The target is FAD assembly factor SdhE from Candidatus Deianiraea vastatrix.

Target sequence: MDDKVKKLIYQSSHRGCKETDFLLTNFAQENCINMSERELKVYEEFLSENDWDIYNWIVTNSNYEERYSFIIRGIYNNINVQKL

Starting antibody Fv, numbered sequentially along each chain: VH: DVQLQESGPSLVKPSQTLSLTCSVTGDSMRPLFLSWIRKFPGNRLEYMGFVFIQDQGDYNPSLKSRISITRDTSKNQYYLDLNSVTTEDTATYYCANMMLLYWGQGTLVTVSA VL: DIVLTQSPATLSVTPGNSVSLSCRASQSVGNNLHWYQQKSHESPRLLIKYASTLESGIPSRFSGSGSGTDFTLSINSVETEDFGMYFCQQDSGDTKTFGGGTKLEIK

All structures and binding outcomes described here are computed, and none has been measured.

Binding is first evaluated for VH F52M, which is predicted to hurt it severely. In the starting design, this CDR-H2 phenylalanine rests against target F22 and L23. With methionine, the complex cannot be placed reliably. A flexible chain is probably a poor substitute for a broad, rigid ring on this hydrophobic patch, and F52 is retained.

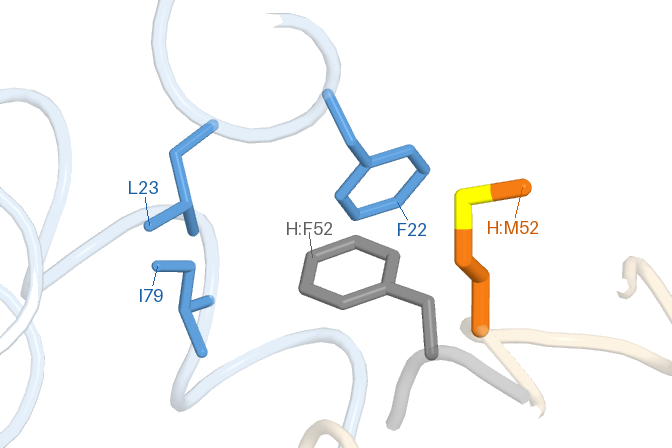
VH F52M near target F22, L23 and I79, with the old side chain gray, the new one orange and target residues blue. Throughout, dashed lines are the polar contacts of just the one model drawn; the text goes by what most predictions agree on, which may be fewer bonds.

When VH L100E is introduced into CDR-H3, the modelled complex is tighter. The leucine makes no lasting contact, whereas the glutamate lies against target Y55 and hydrogen bonds to it. VH M99 also reaches target C17, although VH M98 leaves Y55 and VL Y50 loses a hydrogen bond to the target W52 backbone. A carboxylate is a good partner for a tyrosine hydroxyl, which plausibly explains the gain. This design becomes the parent.

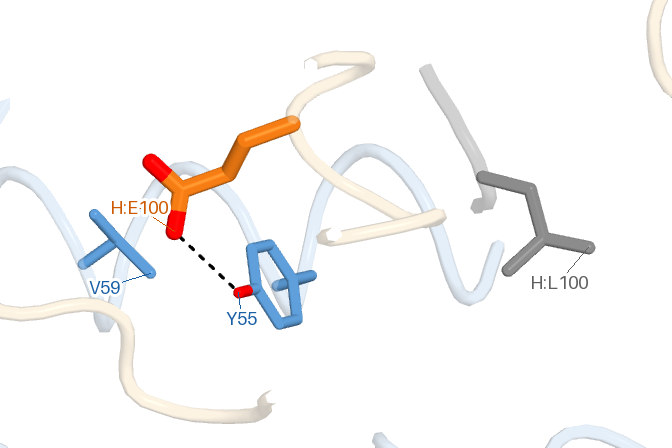
VH L100E beside target Y55 and V59, with the old binder superimposed on the new pose.

For VL S92G, the prediction is an essentially neutral change. Serine and glycine alike only graze target G16 from CDR-L3, so the serine side chain appears to contribute little. Elsewhere, VH I53 meets target Q82 and VL D91 is no longer close to the like charge of target E19, with no clear net benefit. The parent is kept.

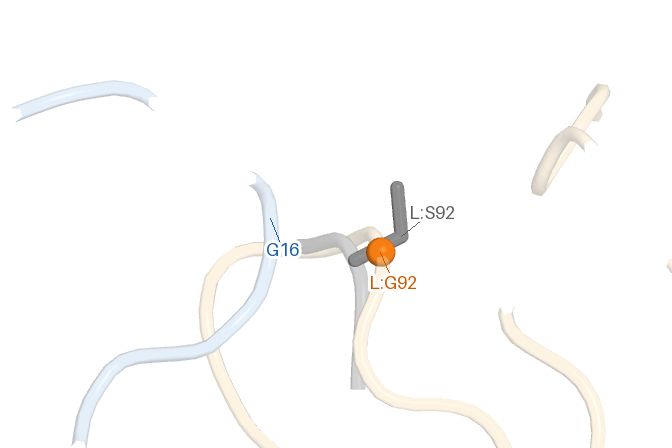
VL S92G next to target G16.

The next trial evaluates VL K49V, which greatly weakens predicted binding. The parent's framework lysine lies against target W52, and the variant has no dependable binding mode. The long lysine chain can cover part of an indole ring that a short, branched valine may be unable to reach. K49 stays.

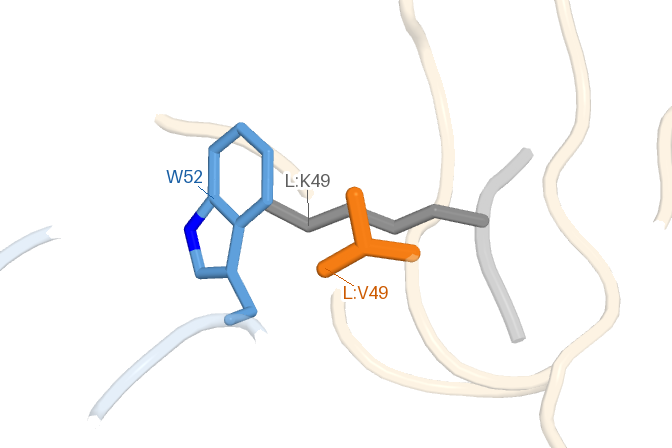
VL K49V next to target W52.

When VH F33R, VH I53L and VL K96L are introduced together, the complex is predicted to be far weaker, and its arrangement is uncertain. In the parent, VH F33 of CDR-H1 touches target E19, F22, L23 and Y55, VH I53 touches target K83, and VL K96 forms a salt bridge with E19. Placing a charge on a largely hydrophobic surface and removing that bridge are both plausible costs, but their effects cannot be separated. The variant is discarded.

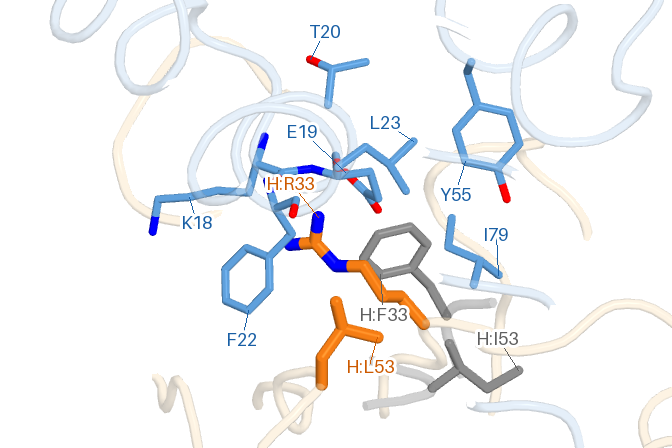
VH F33R and I53L, overlaid on the earlier design's pose, with target K18, E19, T20, F22, L23, Y55 and I79.

Pairing VH F33Y with VL Y50M amounts to a large predicted setback. The new VH tyrosine hydrogen bonds to target E19 but gives up the phenylalanine's contacts with F22, L23 and Y55. In CDR-L2, methionine still touches target W52 and adds N50, though without an aromatic ring. Either change could be responsible, and the added hydrogen bond is not enough to rescue the pair. Neither is kept.

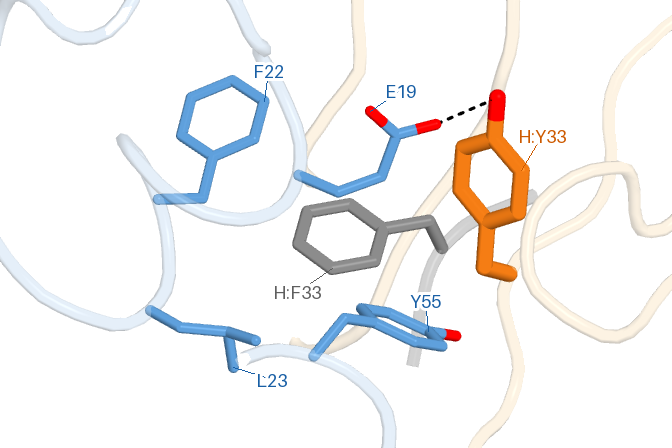
VH F33Y among target E19, F22, L23 and Y55.

Binding is evaluated for VH Q54T with VL Y50V, which is predicted to harm it greatly. The threonine preserves the glutamine's contact with target Q82, but the VL valine touches target N50 in place of W52. VH E100 also loses its hold on target Y55, while VL S92 gains a backbone hydrogen bond with target G16. Disengagement from the two aromatic residues is the likeliest cost, and the parent stands.

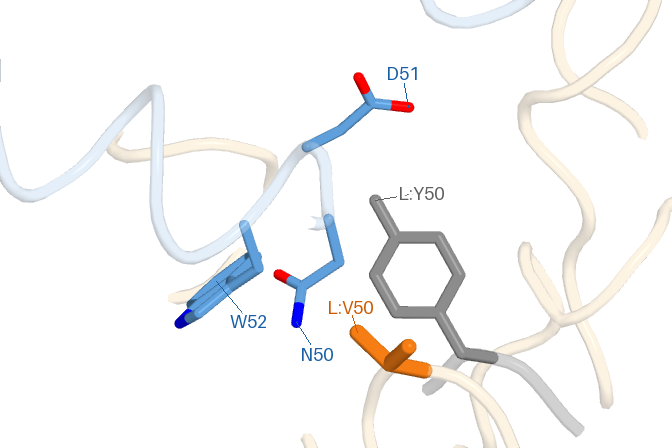
VL Y50V near target N50, D51 and W52.

With VH I53L and D58Y introduced into CDR-H2, the computed complex is tighter. L53 extends the isoleucine's contact with target K83 to I79 and Q82. Y58 lies against target K18 and F22, as the aspartate did, and although it cannot form the aspartate's salt bridge, VL D94 now pairs with K18 instead. The lysine may thus gain an aromatic neighbour while keeping a counter-charge. The credit cannot be divided, and both changes pass into the new parent.

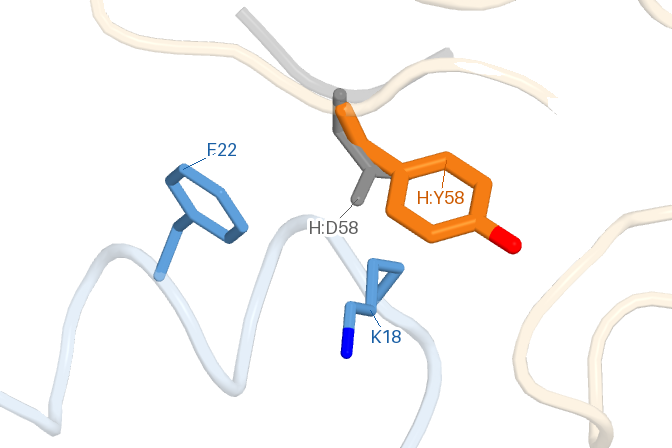
VH D58Y beside target K18 and F22.

The prediction for VH M29S is a major setback. Neither residue makes a persistent target contact in this comparison, so direct contacts do not explain it. The variant does lose the hydrogen bond from VH E100 to target Y55, and target K18 trades VL D94 for VL D91 as its partner. Methionine may support the shape of CDR-H1 from within, and it is retained.

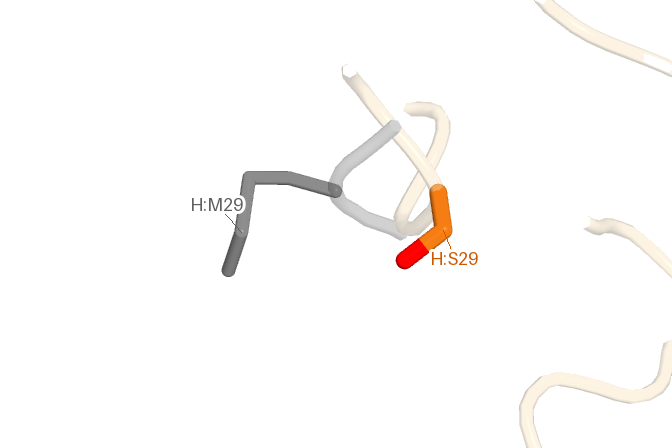
VH M29S, with no target residue near enough to be drawn.

Binding is next evaluated for VH L53Y with M99I, which sharply reduces predicted affinity. The tyrosine only brushes target I79 and L84, where leucine sits against I79, Q82 and K83. In CDR-H3, isoleucine keeps target E19 and Y55 but loses C17. The ring may be too bulky for the first site and the branched side chain too short for the second. The parent is unchanged.

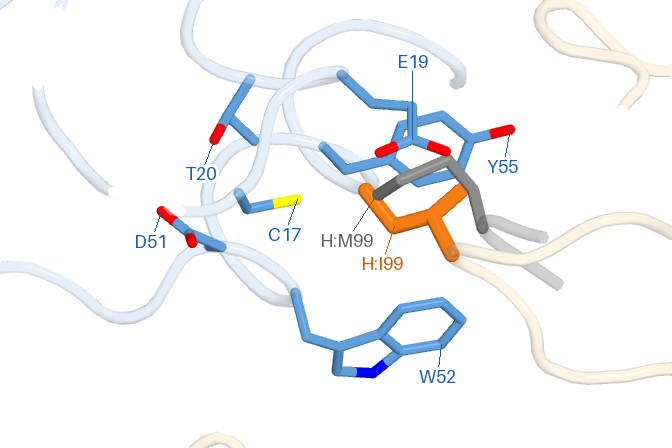
VH M99I with target C17, E19, T20, D51, W52 and Y55.

When VH F50A and Y58I are introduced, the modelled complex is much weaker. In CDR-H2, alanine loses the phenylalanine's contacts with target K18, E19 and F22, while isoleucine leaves F22 and scarcely reaches K18. The binder shifts, and the salt bridge from VL D94 to K18 disappears. Removing both rings probably leaves a gap that the shifted position cannot make good, and the pair is dropped.

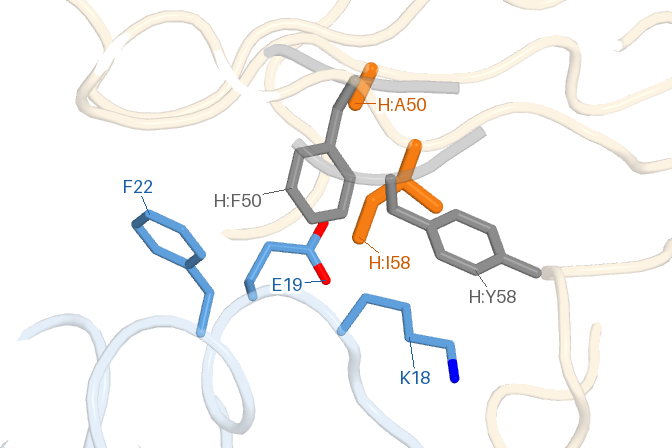
VH F50A and Y58I near target K18, E19 and F22.

Combining VH L53D, VL S92M and VL D94F gives a large predicted setback, with no trustworthy placement of the complex. The changes put a charge where leucine meets target I79, add bulk near target G16 and remove the salt-bridge partner of target K18. Any of these could be damaging, and none is carried forward.

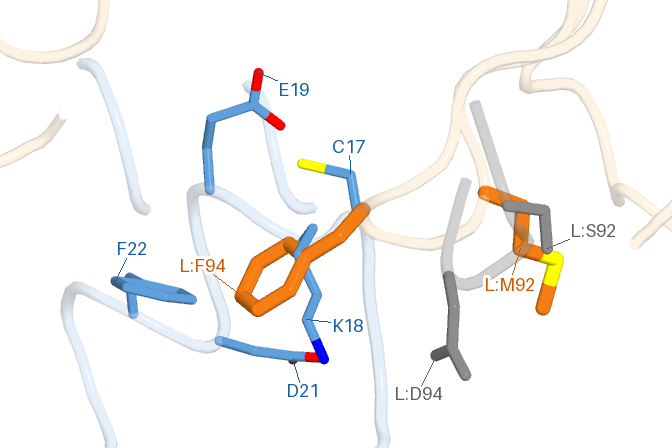
VL D94F and S92M, overlaid on the earlier design's pose, with target C17, K18, E19, D21 and F22.

Evaluation of VH F50V, VH Y58Q and VL K96R predicts severe harm to binding, and the model settles on no reliable arrangement. Both rings facing target K18 and F22 are again removed. Arginine keeps the positive charge that pairs with target E19, but this trial cannot show whether it would be tolerated alone. The parent remains.

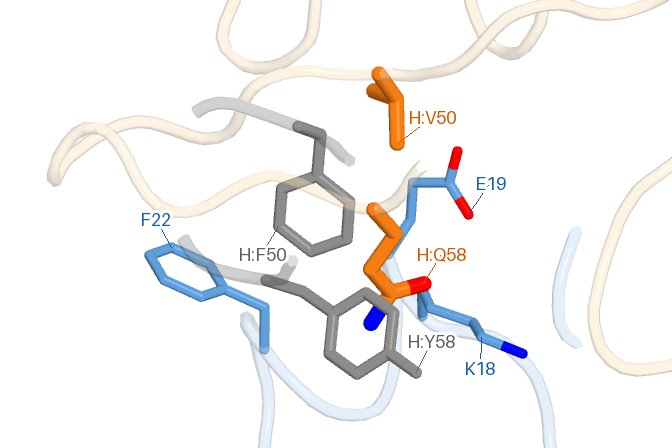
VH F50V and Y58Q near target K18, E19 and F22.

When VH F50H, VH L53D and VL D94Y are introduced, the complex is expected to be far weaker, and its geometry is unresolved. Histidine offers a smaller, more polar ring to target F22, aspartate replaces the leucine beside target I79, and tyrosine cannot form a salt bridge with target K18. Lost hydrophobic contact and lost charge pairing may both contribute. The changes are set aside.

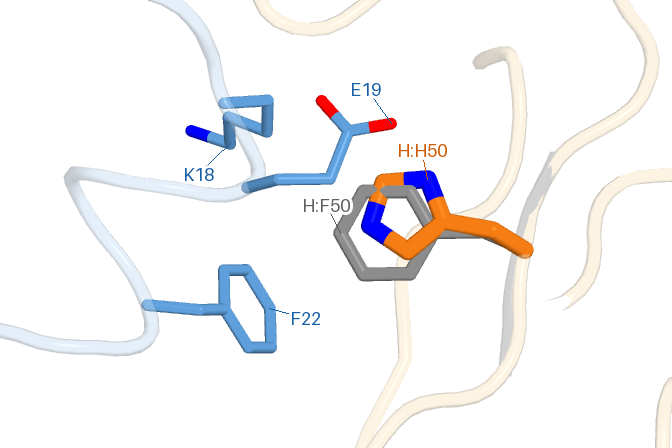
VH F50H, overlaid on the earlier design's pose, with target K18, E19 and F22.

For VH F33V, Y58L and M98P, the computed result is a large setback. V33 touches target E19 and Y55, with a backbone hydrogen bond to the latter, but no longer reaches F22 or L23. L58 keeps target K18 and loses F22. P98 gains target W52 and Y55, yet VH E100 leaves Y55, perhaps because proline reshapes CDR-H3. The new contacts apparently fail to offset these losses, and the parent is kept.

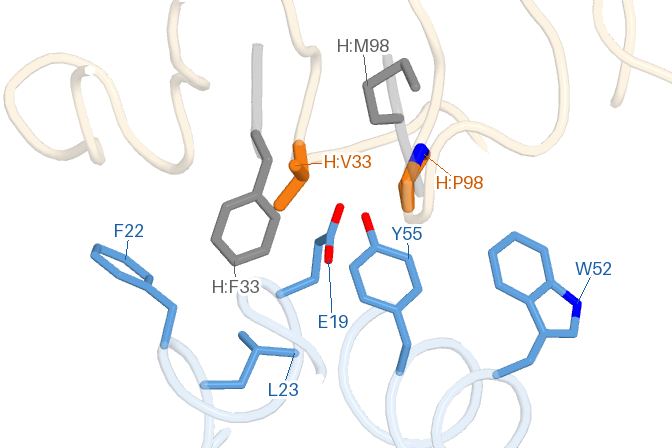
VH F33V and M98P with target E19, F22, L23, W52 and Y55.

Binding is evaluated for VH L34W, Q54N and E100Q, which together lower predicted affinity greatly. Position 34 has no stable target contact with either side chain, and position 54 only skims target Q82. Q100 loses the hydrogen bond and close contact with target Y55, consistent with an amide being a weaker acceptor than a carboxylate. The bulky tryptophan could also disturb the antibody's own packing, so the cause is not isolated. None is adopted.

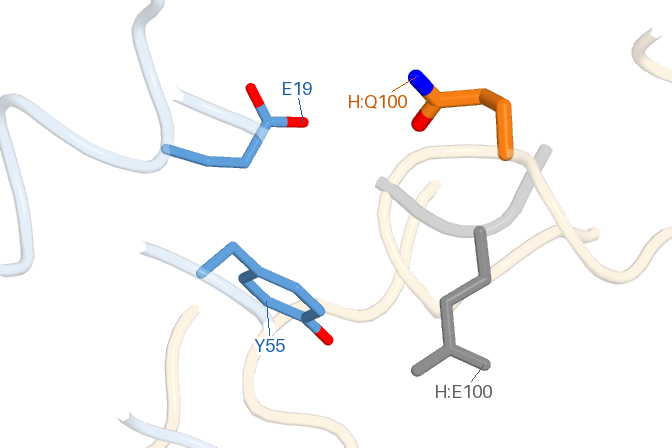
VH E100Q near target E19 and Y55.

When VH R30T, L32I and Q56D are introduced, the predicted complex is tighter. In CDR-H1, I32 touches target V59 and K83 as well as the I79 that leucine reaches, while neither residue at position 30 holds a contact. D56 lies against target F22, replacing the glutamine's hydrogen bond to target Q82. The broader fit of isoleucine is a plausible source of the gain, though it is not tested alone. All three changes are kept.

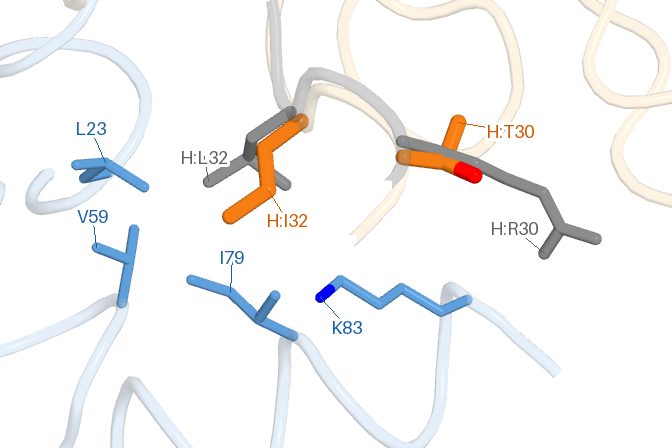
VH L32I and R30T with target L23, V59, I79 and K83.

This design is the best overall, with a confidently modelled interface and predicted binding far better than at the start. It carries VH R30T, L32I, I53L, Q56D, D58Y and L100E, with VL unchanged.

Final sequence: VH: DVQLQESGPSLVKPSQTLSLTCSVTGDSMTPIFLSWIRKFPGNRLEYMGFVFLQDDGYYNPSLKSRISITRDTSKNQYYLDLNSVTTEDTATYYCANMMELYWGQGTLVTVSA VL: DIVLTQSPATLSVTPGNSVSLSCRASQSVGNNLHWYQQKSHESPRLLIKYASTLESGIPSRFSGSGSGTDFTLSINSVETEDFGMYFCQQDSGDTKTFGGGTKLEIK

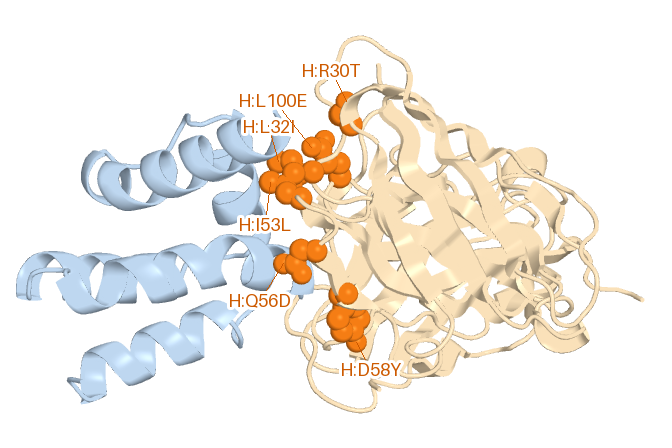
The final complex, with the target pale blue, the binder pale orange and side chains that differ from the start as orange spheres.

The predictions favor a binder that covers target K18, E19, F22 and L23 with aromatic rings: phenylalanine at VH 33, 50 and 52, and tyrosine at VH 58. Around these, they favor complementary polar partners, with VL D94 for target K18, VL K96 for target E19 and VH E100 for target Y55. Medium-sized aliphatic residues, VH I32 and L53, suit the surface around target I79, while VH M99 spans target C17, E19 and Y55. Target W52 is best served by keeping VL Y50 and the neighbouring K49, and VH M29 is worth preserving for what may be a structural role.

The predictions disfavor shrinking the central rings or making them more polar, placing aspartate or tyrosine at VH 53, and removing the charged partners of target K18, E19 and Y55. The evidence is most direct for VH 29, 52 and 100 and VL 49, each changed alone with a clear predicted effect; the other preferences are inferred from changes made in combination.